# Fitting a helical minibinder to an ABM domain

An exposed β-sheet poses a mixed chemical problem. Its hydrophobic side chains favor burial, while the polar groups around them need new partners if a binder displaces their water. The target here, a bacterial ABM domain-containing protein, offers such a sheet bordered by loops, and the binder is a 77-residue protein with two helices.

Target sequence: MILATTKVEDVSHFLDVFSTKGADKRAEHGSKGSTVFRDPNEADRVWVLFDWDEAGWAAFVSDPDVPPILKEAGHVGKPQAAQPAGTYRA

Starting binder: SLSKPEQIRVLRDQLRRYRNLFRALIQAVRQRAAAEAGSPNGAESAASARRSIRYLRAQLRQFERFYNQQIEAVRSS

Modelled complex:
């Protein structure tokens, strides 16, 4: 499991891109699924649990096709990975 | 501007909401590991879930520390 959190410009628009272009790219790198939680205190923040290993996550974050997808989704800055093993710390 | 009691209520409510979020995150990790029980990867999935839950609990403790420090700062101001 990989836990990530990020601010987004619009949660509904983020989910539209996340569930289409984002899903296609994550599946390409071996993601088995994901669960999105809205932050209970910050209306523009989401938390995501990815059913992914560290190798798939590392390949995804290194993919040059990903930054344009994150920009389209309206990410405010880079996603922060919160990893239990600490490889891409939170 | 908020009074001291109002500021403390806001901080306590925010912390309570993060506790609830982290409980939901932990439950999602447990449900994923339970779904993989009995598969070839079940033992690894269970070990990974235990590490993830430990991490999530440590993060929640950091949130608790932060909010308690902010509450004390309000009380001391």
């Amino acid at each position: 499991m990989i836990l990530a959190t990020t601010k987004v410009e619009d949660v509904s628009h983020f989910l539209d891109v996340f569930s289409t272009k984002g899903a296609d790219k994550r599946a390409e790198h071996g993601s088995k699924g994901s669960t999105v939680f809205r932050d209970p205190n910050e209306a523009d923040r989401v938390w995501v649990l990815f059913d992914w290993d560290e190798a798939g996550w590392a390949a995804f974050v290194s993919d040059p096709d990903v930054p344009p997808i994150l920009k389209e989704a309206g990410h405010v800055g880079k996603p922060q990975a919160a990893q239990p093993a600490g490889t891409y710390r939170a | 501007s908020l009074s001291k009691p109002e500021q403390i209520r806001v901080l306590r409510d925010q912390l309570r909401r993060y506790r609830n979020l982290f409980r939901a995150l932990i439950q999602a990790v447990r449900q994923r590991a339970a779904a993989e029980a009995g598969s070839p990867n079940g033992a690894e999935s269970a070990a990974s879930a235990r590490r993830s839950i430990r991490y999530l609990r440590a993060q929640l403790r950091q949130f608790e520390r932060f909010y308690n420090q902010q509450i004390e700062a309000v009380r001391s101001s």

Every structure here is computed, and every effect on binding is a call made from the modelled interface, with nothing measured. Each design makes one substitution in the parent sequence, meaning the best binder so far.

## The first helix along the loop and sheet

The first design is Q14L. Binder Q14 rests against target N41 and forms a backbone hydrogen bond with it. The computed call is far worse. The variant has no reliable bound pose, so its contacts cannot be read. Leucine may be a poor replacement because it puts hydrocarbon where an amide meets a polar loop.

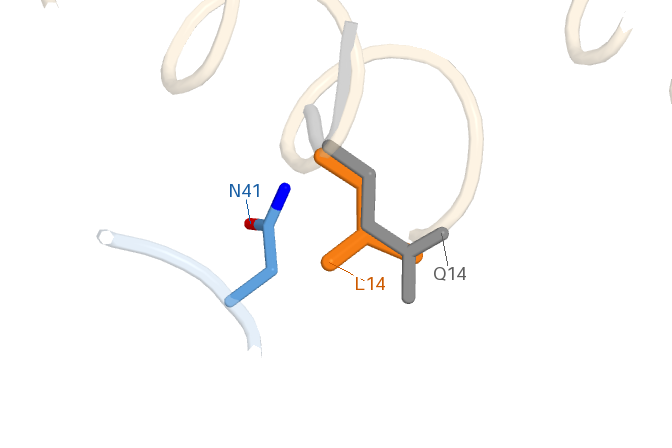
Q14L beside target N41, with the old side chain in gray, the new one in orange and the target in blue. Dashes in these pictures mark polar contacts in a single prediction; the discussion ignores those that don't recur across predictions.

R17V replaces a binder arginine that lies against target P40. Its predicted affinity falls far below that of the parent sequence, and its placement on the target is uncertain. Valine is short and branches at the β-carbon, next to the backbone, so it may both reach the loop poorly and destabilize the helix.

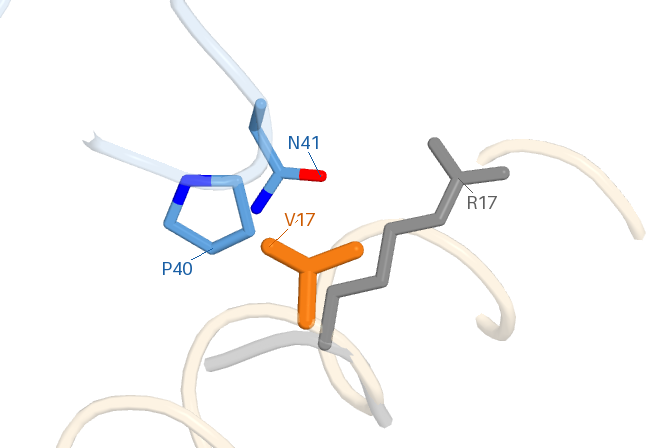
R17V laid onto the parent's pose, with target P40 and N41.

L25M alters a binder leucine that touches target F37 and L49 on the sheet. The complex is predicted to be far tighter than with the parent sequence. Methionine keeps those partners and also reaches target W47, which suggests that a longer, more flexible chain fits this hydrophobic patch better. Elsewhere, binder S52 meets target M1 and binder F66 meets target A90, while binder R32 leaves target M1 and binder E36 loses its salt bridge to target K32. L25M is carried forward.

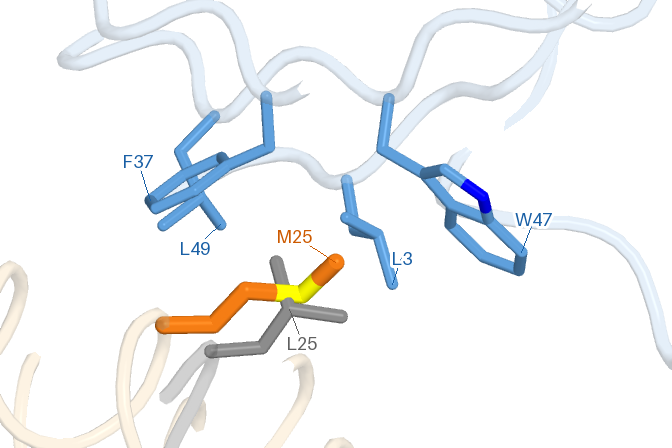
L25M among target L3, F37, W47 and L49.

## The loop around target P40

R17T is made in the new parent, where binder R17 touches target P40 and N41 and hydrogen-bonds to the latter. The prediction comes out far worse. Threonine retains the proline contact and the hydrogen bond, but binder Q14 loses its backbone bond to target N41 and binder L21 parts from target P40. Like valine, threonine is β-branched, and it may disturb how the surrounding helix sits on the loop.

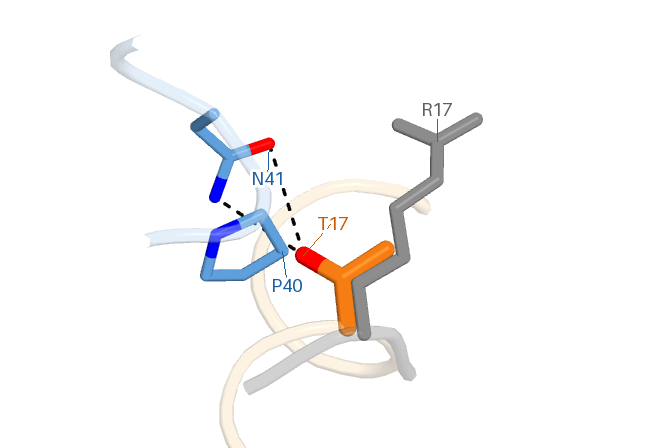
R17T next to target P40 and N41.

Y18W exchanges one aromatic ring for another. Binder Y18 lies along target D39, P40 and N41 and hydrogen-bonds to the aspartate. The modelled affinity trails the parent's by a wide margin, and no dependable pose emerges. The larger indole probably cannot occupy the same space while presenting a hydrogen-bond donor to target D39.

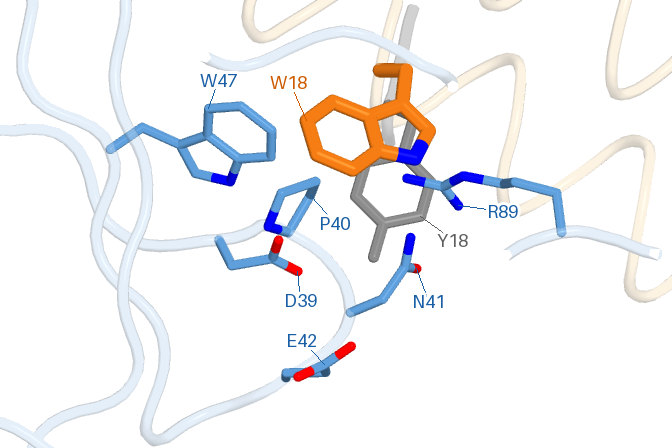
Y18W with target D39, P40, N41, E42, W47 and R89.

Y18H puts a smaller ring in place of the same tyrosine, the partner of target D39. This complex is expected to be far looser than the parent's, and again the binder cannot be placed with confidence. Histidine can donate a hydrogen bond, but its reach is shorter. Together, these substitutions suggest that the loop needs tyrosine's particular geometry, a flat ring with a hydroxyl at its tip.

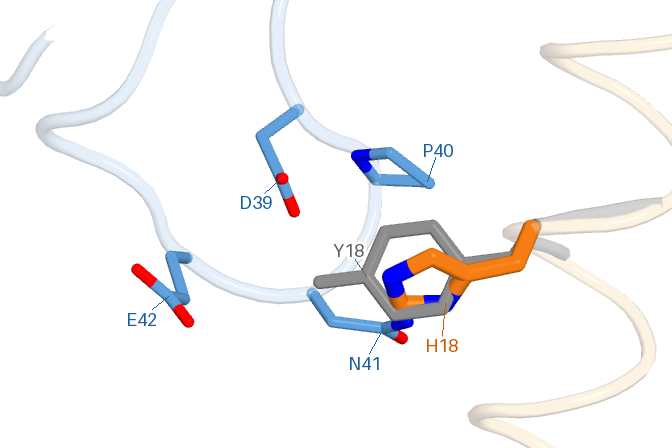
Y18H laid onto the parent's pose, with target D39, P40, N41 and E42.

R17L returns to the binder arginine that contacts target P40 and N41. The computed call is about the same, so the parent stays. Leucine touches only the proline, while binder R32 gains contact with target S34 and a hydrogen bond to its backbone. Position 17 therefore seems to need neither a charge nor its own hydrogen bond. Arginine and leucine both favor helices and lack a β-branch, which plausibly separates them from valine and threonine.

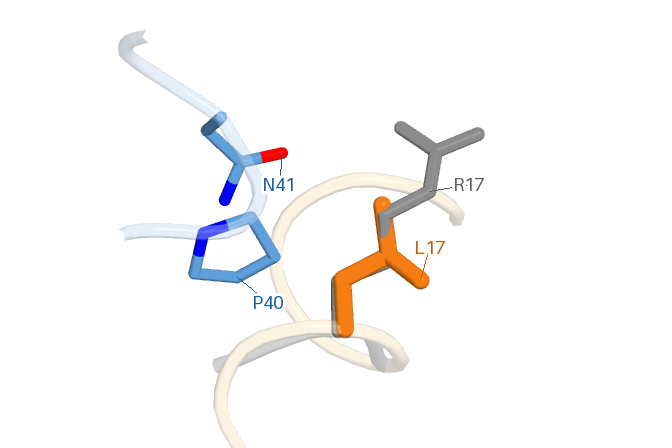
R17L beside target P40 and N41.

## The second helix and the ends of the target chain

F66Y adds a hydroxyl to a binder ring that rests on target R89 and A90. Its predicted affinity exceeds that of the parent sequence. The tyrosine has no consistent contact with the target, although binder A24, on the other helix, now touches target F37. The contacts do not readily explain the gain, which may be indirect. The parent sequence becomes L25M+F66Y.

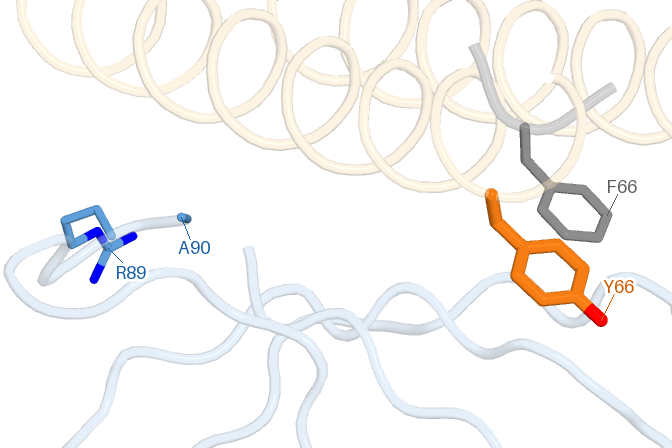
F66Y with target R89 and A90.

Y55V shrinks a binder residue that contacts target L3, A82 and A90. The modelled complex is likely about as tight as the parent's, and the substitution is not kept. Valine meets target Y88 instead, and binder A24 leaves target F37. This part of the interface appears to accept more than one packing arrangement.

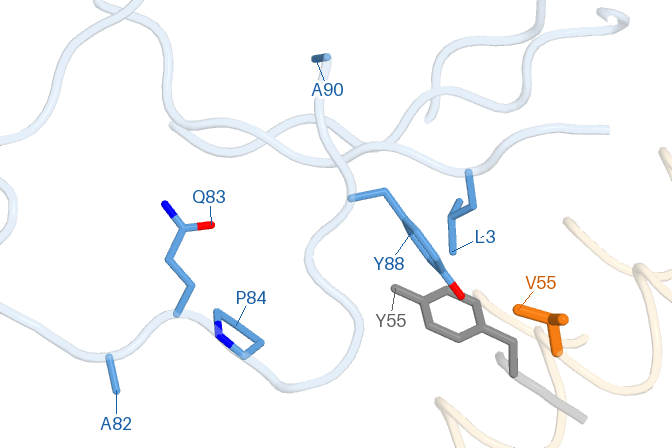
Y55V with target L3, A82, Q83, P84, Y88 and A90.

S48Y places a large ring where the binder's serine has no regular target partner. The prediction is essentially unchanged, and serine stays. Tyrosine lies against target M1 and hydrogen-bonds to the backbone of target M1 and W52. Binder S52 also bonds to the target M1 backbone, while binder A24 loses target F37. The new bonds may merely repay the cost of taking these groups out of water.

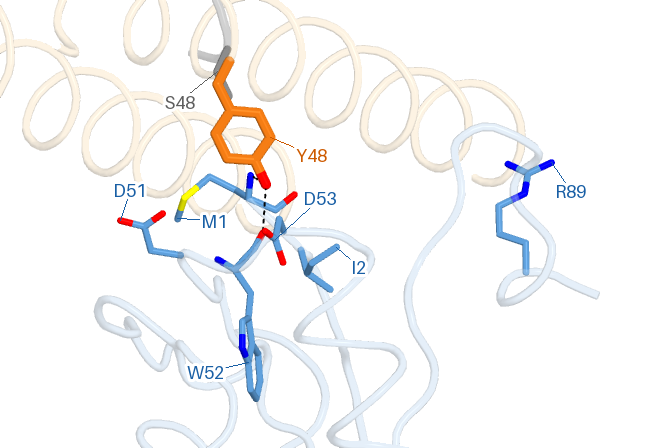
S48Y with target M1, I2, D51, W52, D53 and R89.

## The sheet and its margins

A28V enlarges an alanine on the binder's first helix that only grazes target F37 and L49. The expected affinity surpasses the parent's. Valine settles against target T35 and L49, probably filling space that alanine leaves open. Binder R32 gains a hydrogen bond to the target L49 backbone, binder E36 regains its salt bridge to target K32, and binder Y55 reaches target M1. In exchange, binder A24, M25 and V29 lose contact with target F37, L49 and M1, respectively. The parent sequence is now L25M+A28V+F66Y.

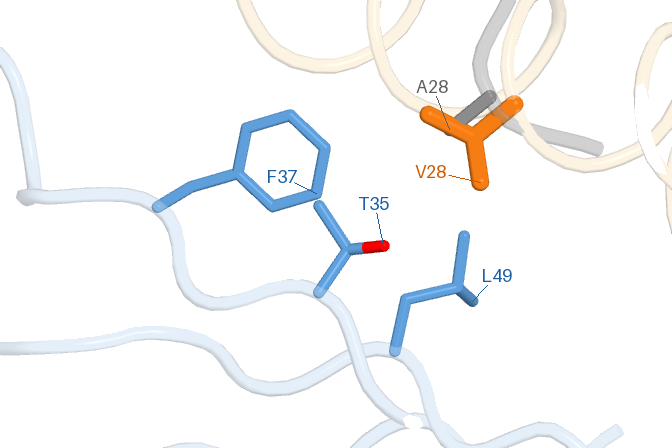
A28V facing target T35, F37 and L49.

S48A removes the hydroxyl from binder S48, which still has no lasting target contact. The complex is predicted to hold about as well as the parent's, and the substitution is set aside. Alanine is equally unengaged, and binder Y55 loses contact with target L3. With serine, tyrosine and alanine ranking alike, position 48 seems to contribute little.

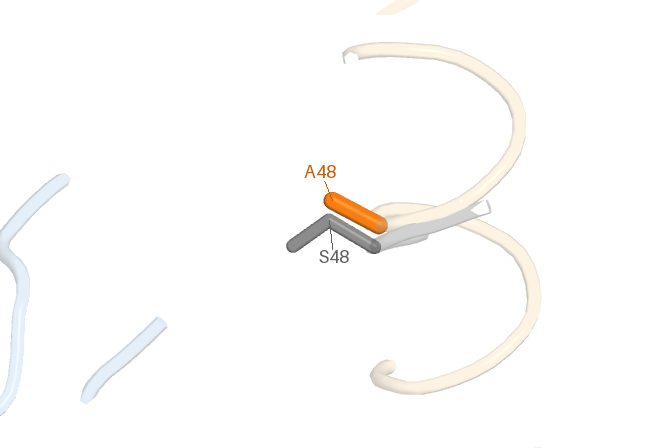
S48A on the binder, with no target residue close enough to draw.

Q62F replaces a glutamine on the binder's second helix that just brushes target Y88. The computed call is no real difference, so glutamine remains. Phenylalanine finds no stable partner, and a hydrophobic ring presumably offers little unless it has a surface to cover.

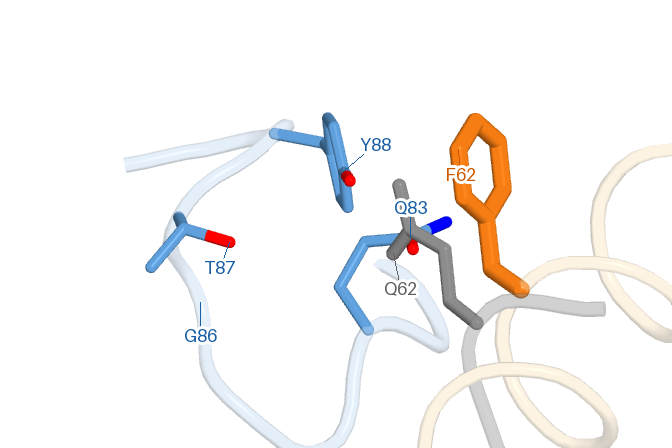
Q62F with target Q83, G86, T87 and Y88.

S52Y enlarges a binder serine that sits against target M1. Its predicted affinity falls short of the parent's. Tyrosine touches target M1, I2 and L49 and hydrogen-bonds to the target L3 backbone. However, binder R32 trades its hydrogen bonds to target T35 and the L49 backbone for a salt bridge with target D51, and binder Y55 leaves target M1. The ring seems to make its own contacts at the expense of more useful ones nearby.

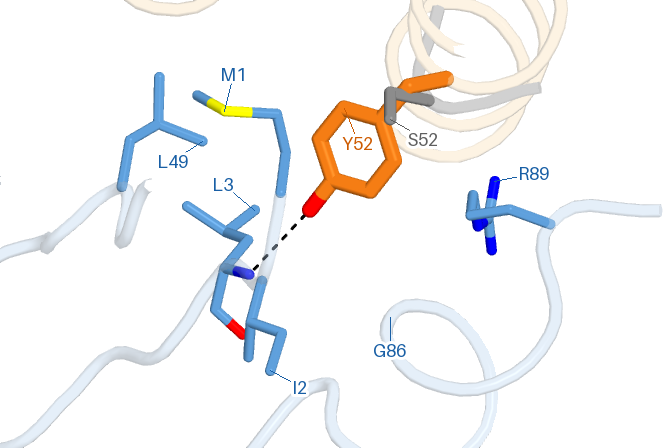
S52Y with target M1, I2, L3, L49, G86 and R89.

## The binder's connecting loop and flanking helices

N41S changes the binder's own N41, a loop residue with no persistent target contact that is distinct from target N41. The modelled complex is likely no different in strength, and the parent is retained. Serine also stays clear of the target, as might be expected when one small polar residue replaces another outside the interface.

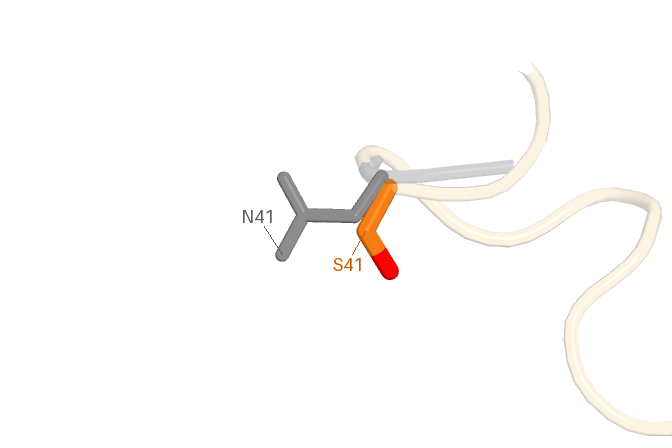
Binder N41S, with no target residue near enough to show.

L56P replaces a leucine on the binder's second helix that contacts target M1. The predicted result is worse. Proline only skims target L3. Binder M25 gains target L49 and binder Q59 gains target W47, but binder R32 loses its bond to the target L49 backbone. Proline lacks the backbone NH that a helix relies on, so a local distortion may shift the wider interface.

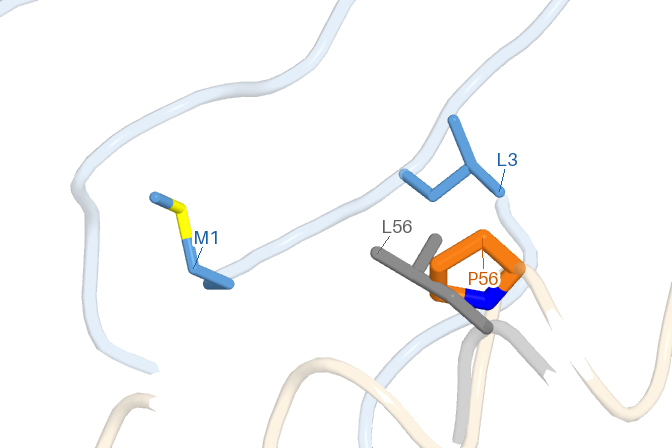
L56P near target M1 and L3.

R32N shortens a residue on the binder's first helix that hydrogen-bonds to target T35 and the L49 backbone and lies against target D51. The computed affinity drops far below the parent's, and the variant has no trustworthy pose. Asparagine is polar, but it probably cannot span the distance to those partners, and it brings no positive charge to complement the aspartate.

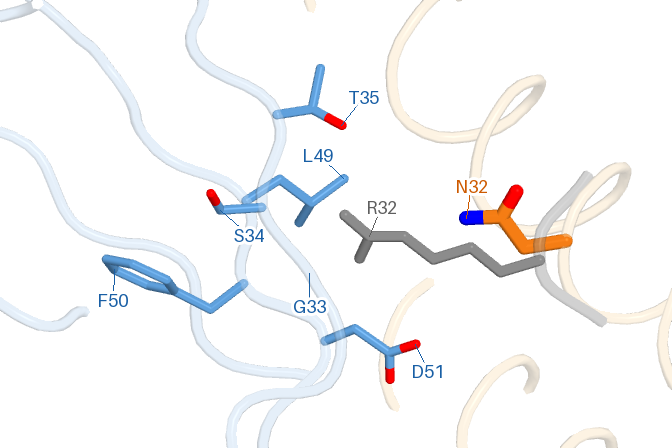
R32N laid onto the parent's pose, with target G33, S34, T35, L49, F50 and D51.

## What this target wants from a binder

The best design overall is L25M+A28V+F66Y. It has a confidently modelled interface and is predicted to bind far better than the starting sequence.

Final binder: SLSKPEQIRVLRDQLRRYRNLFRAMIQVVRQRAAAEAGSPNGAESAASARRSIRYLRAQLRQFERYYNQQIEAVRSS

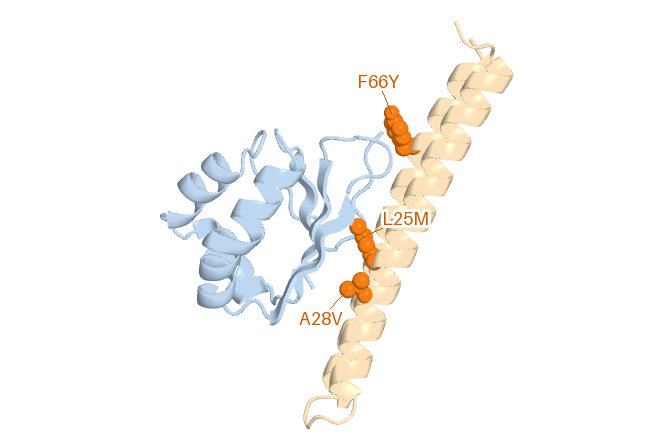
The final complex, with the target in pale blue, the binder in pale orange and the side chains that differ from the start as orange spheres.

The predictions favor an interface carried mainly by the binder's first helix. Against the target loop from D39 to N41, they prefer glutamine at binder position 14, tyrosine at 18, and a helix-friendly residue such as arginine or leucine at 17. On the sheet, they favor hydrophobic side chains of the right reach. Alongside binder L21 and F22, a flexible methionine at 25 covers target L3, F37 and W47, and a compact valine at 28 meets target T35 and L49. Farther along, they favor the long, charged arginine at 32, which bonds to target T35 and the L49 backbone.

The second helix appears more tolerant, accepting the substitutions tried at binder positions 48, 55 and 62 with little predicted effect. Serine at 52 and leucine at 56 suit the surface around target M1, and tyrosine is preferred to phenylalanine at 66 for reasons the contacts leave unclear.

The predictions argue against leucine at binder position 14, β-branched residues at 17, tryptophan or histidine at 18, a short neutral side chain at 32, a bulky ring at 52 and proline at 56. They also give little reason to add contacts for their own sake, especially where doing so displaces the hydrogen bonds of the first helix.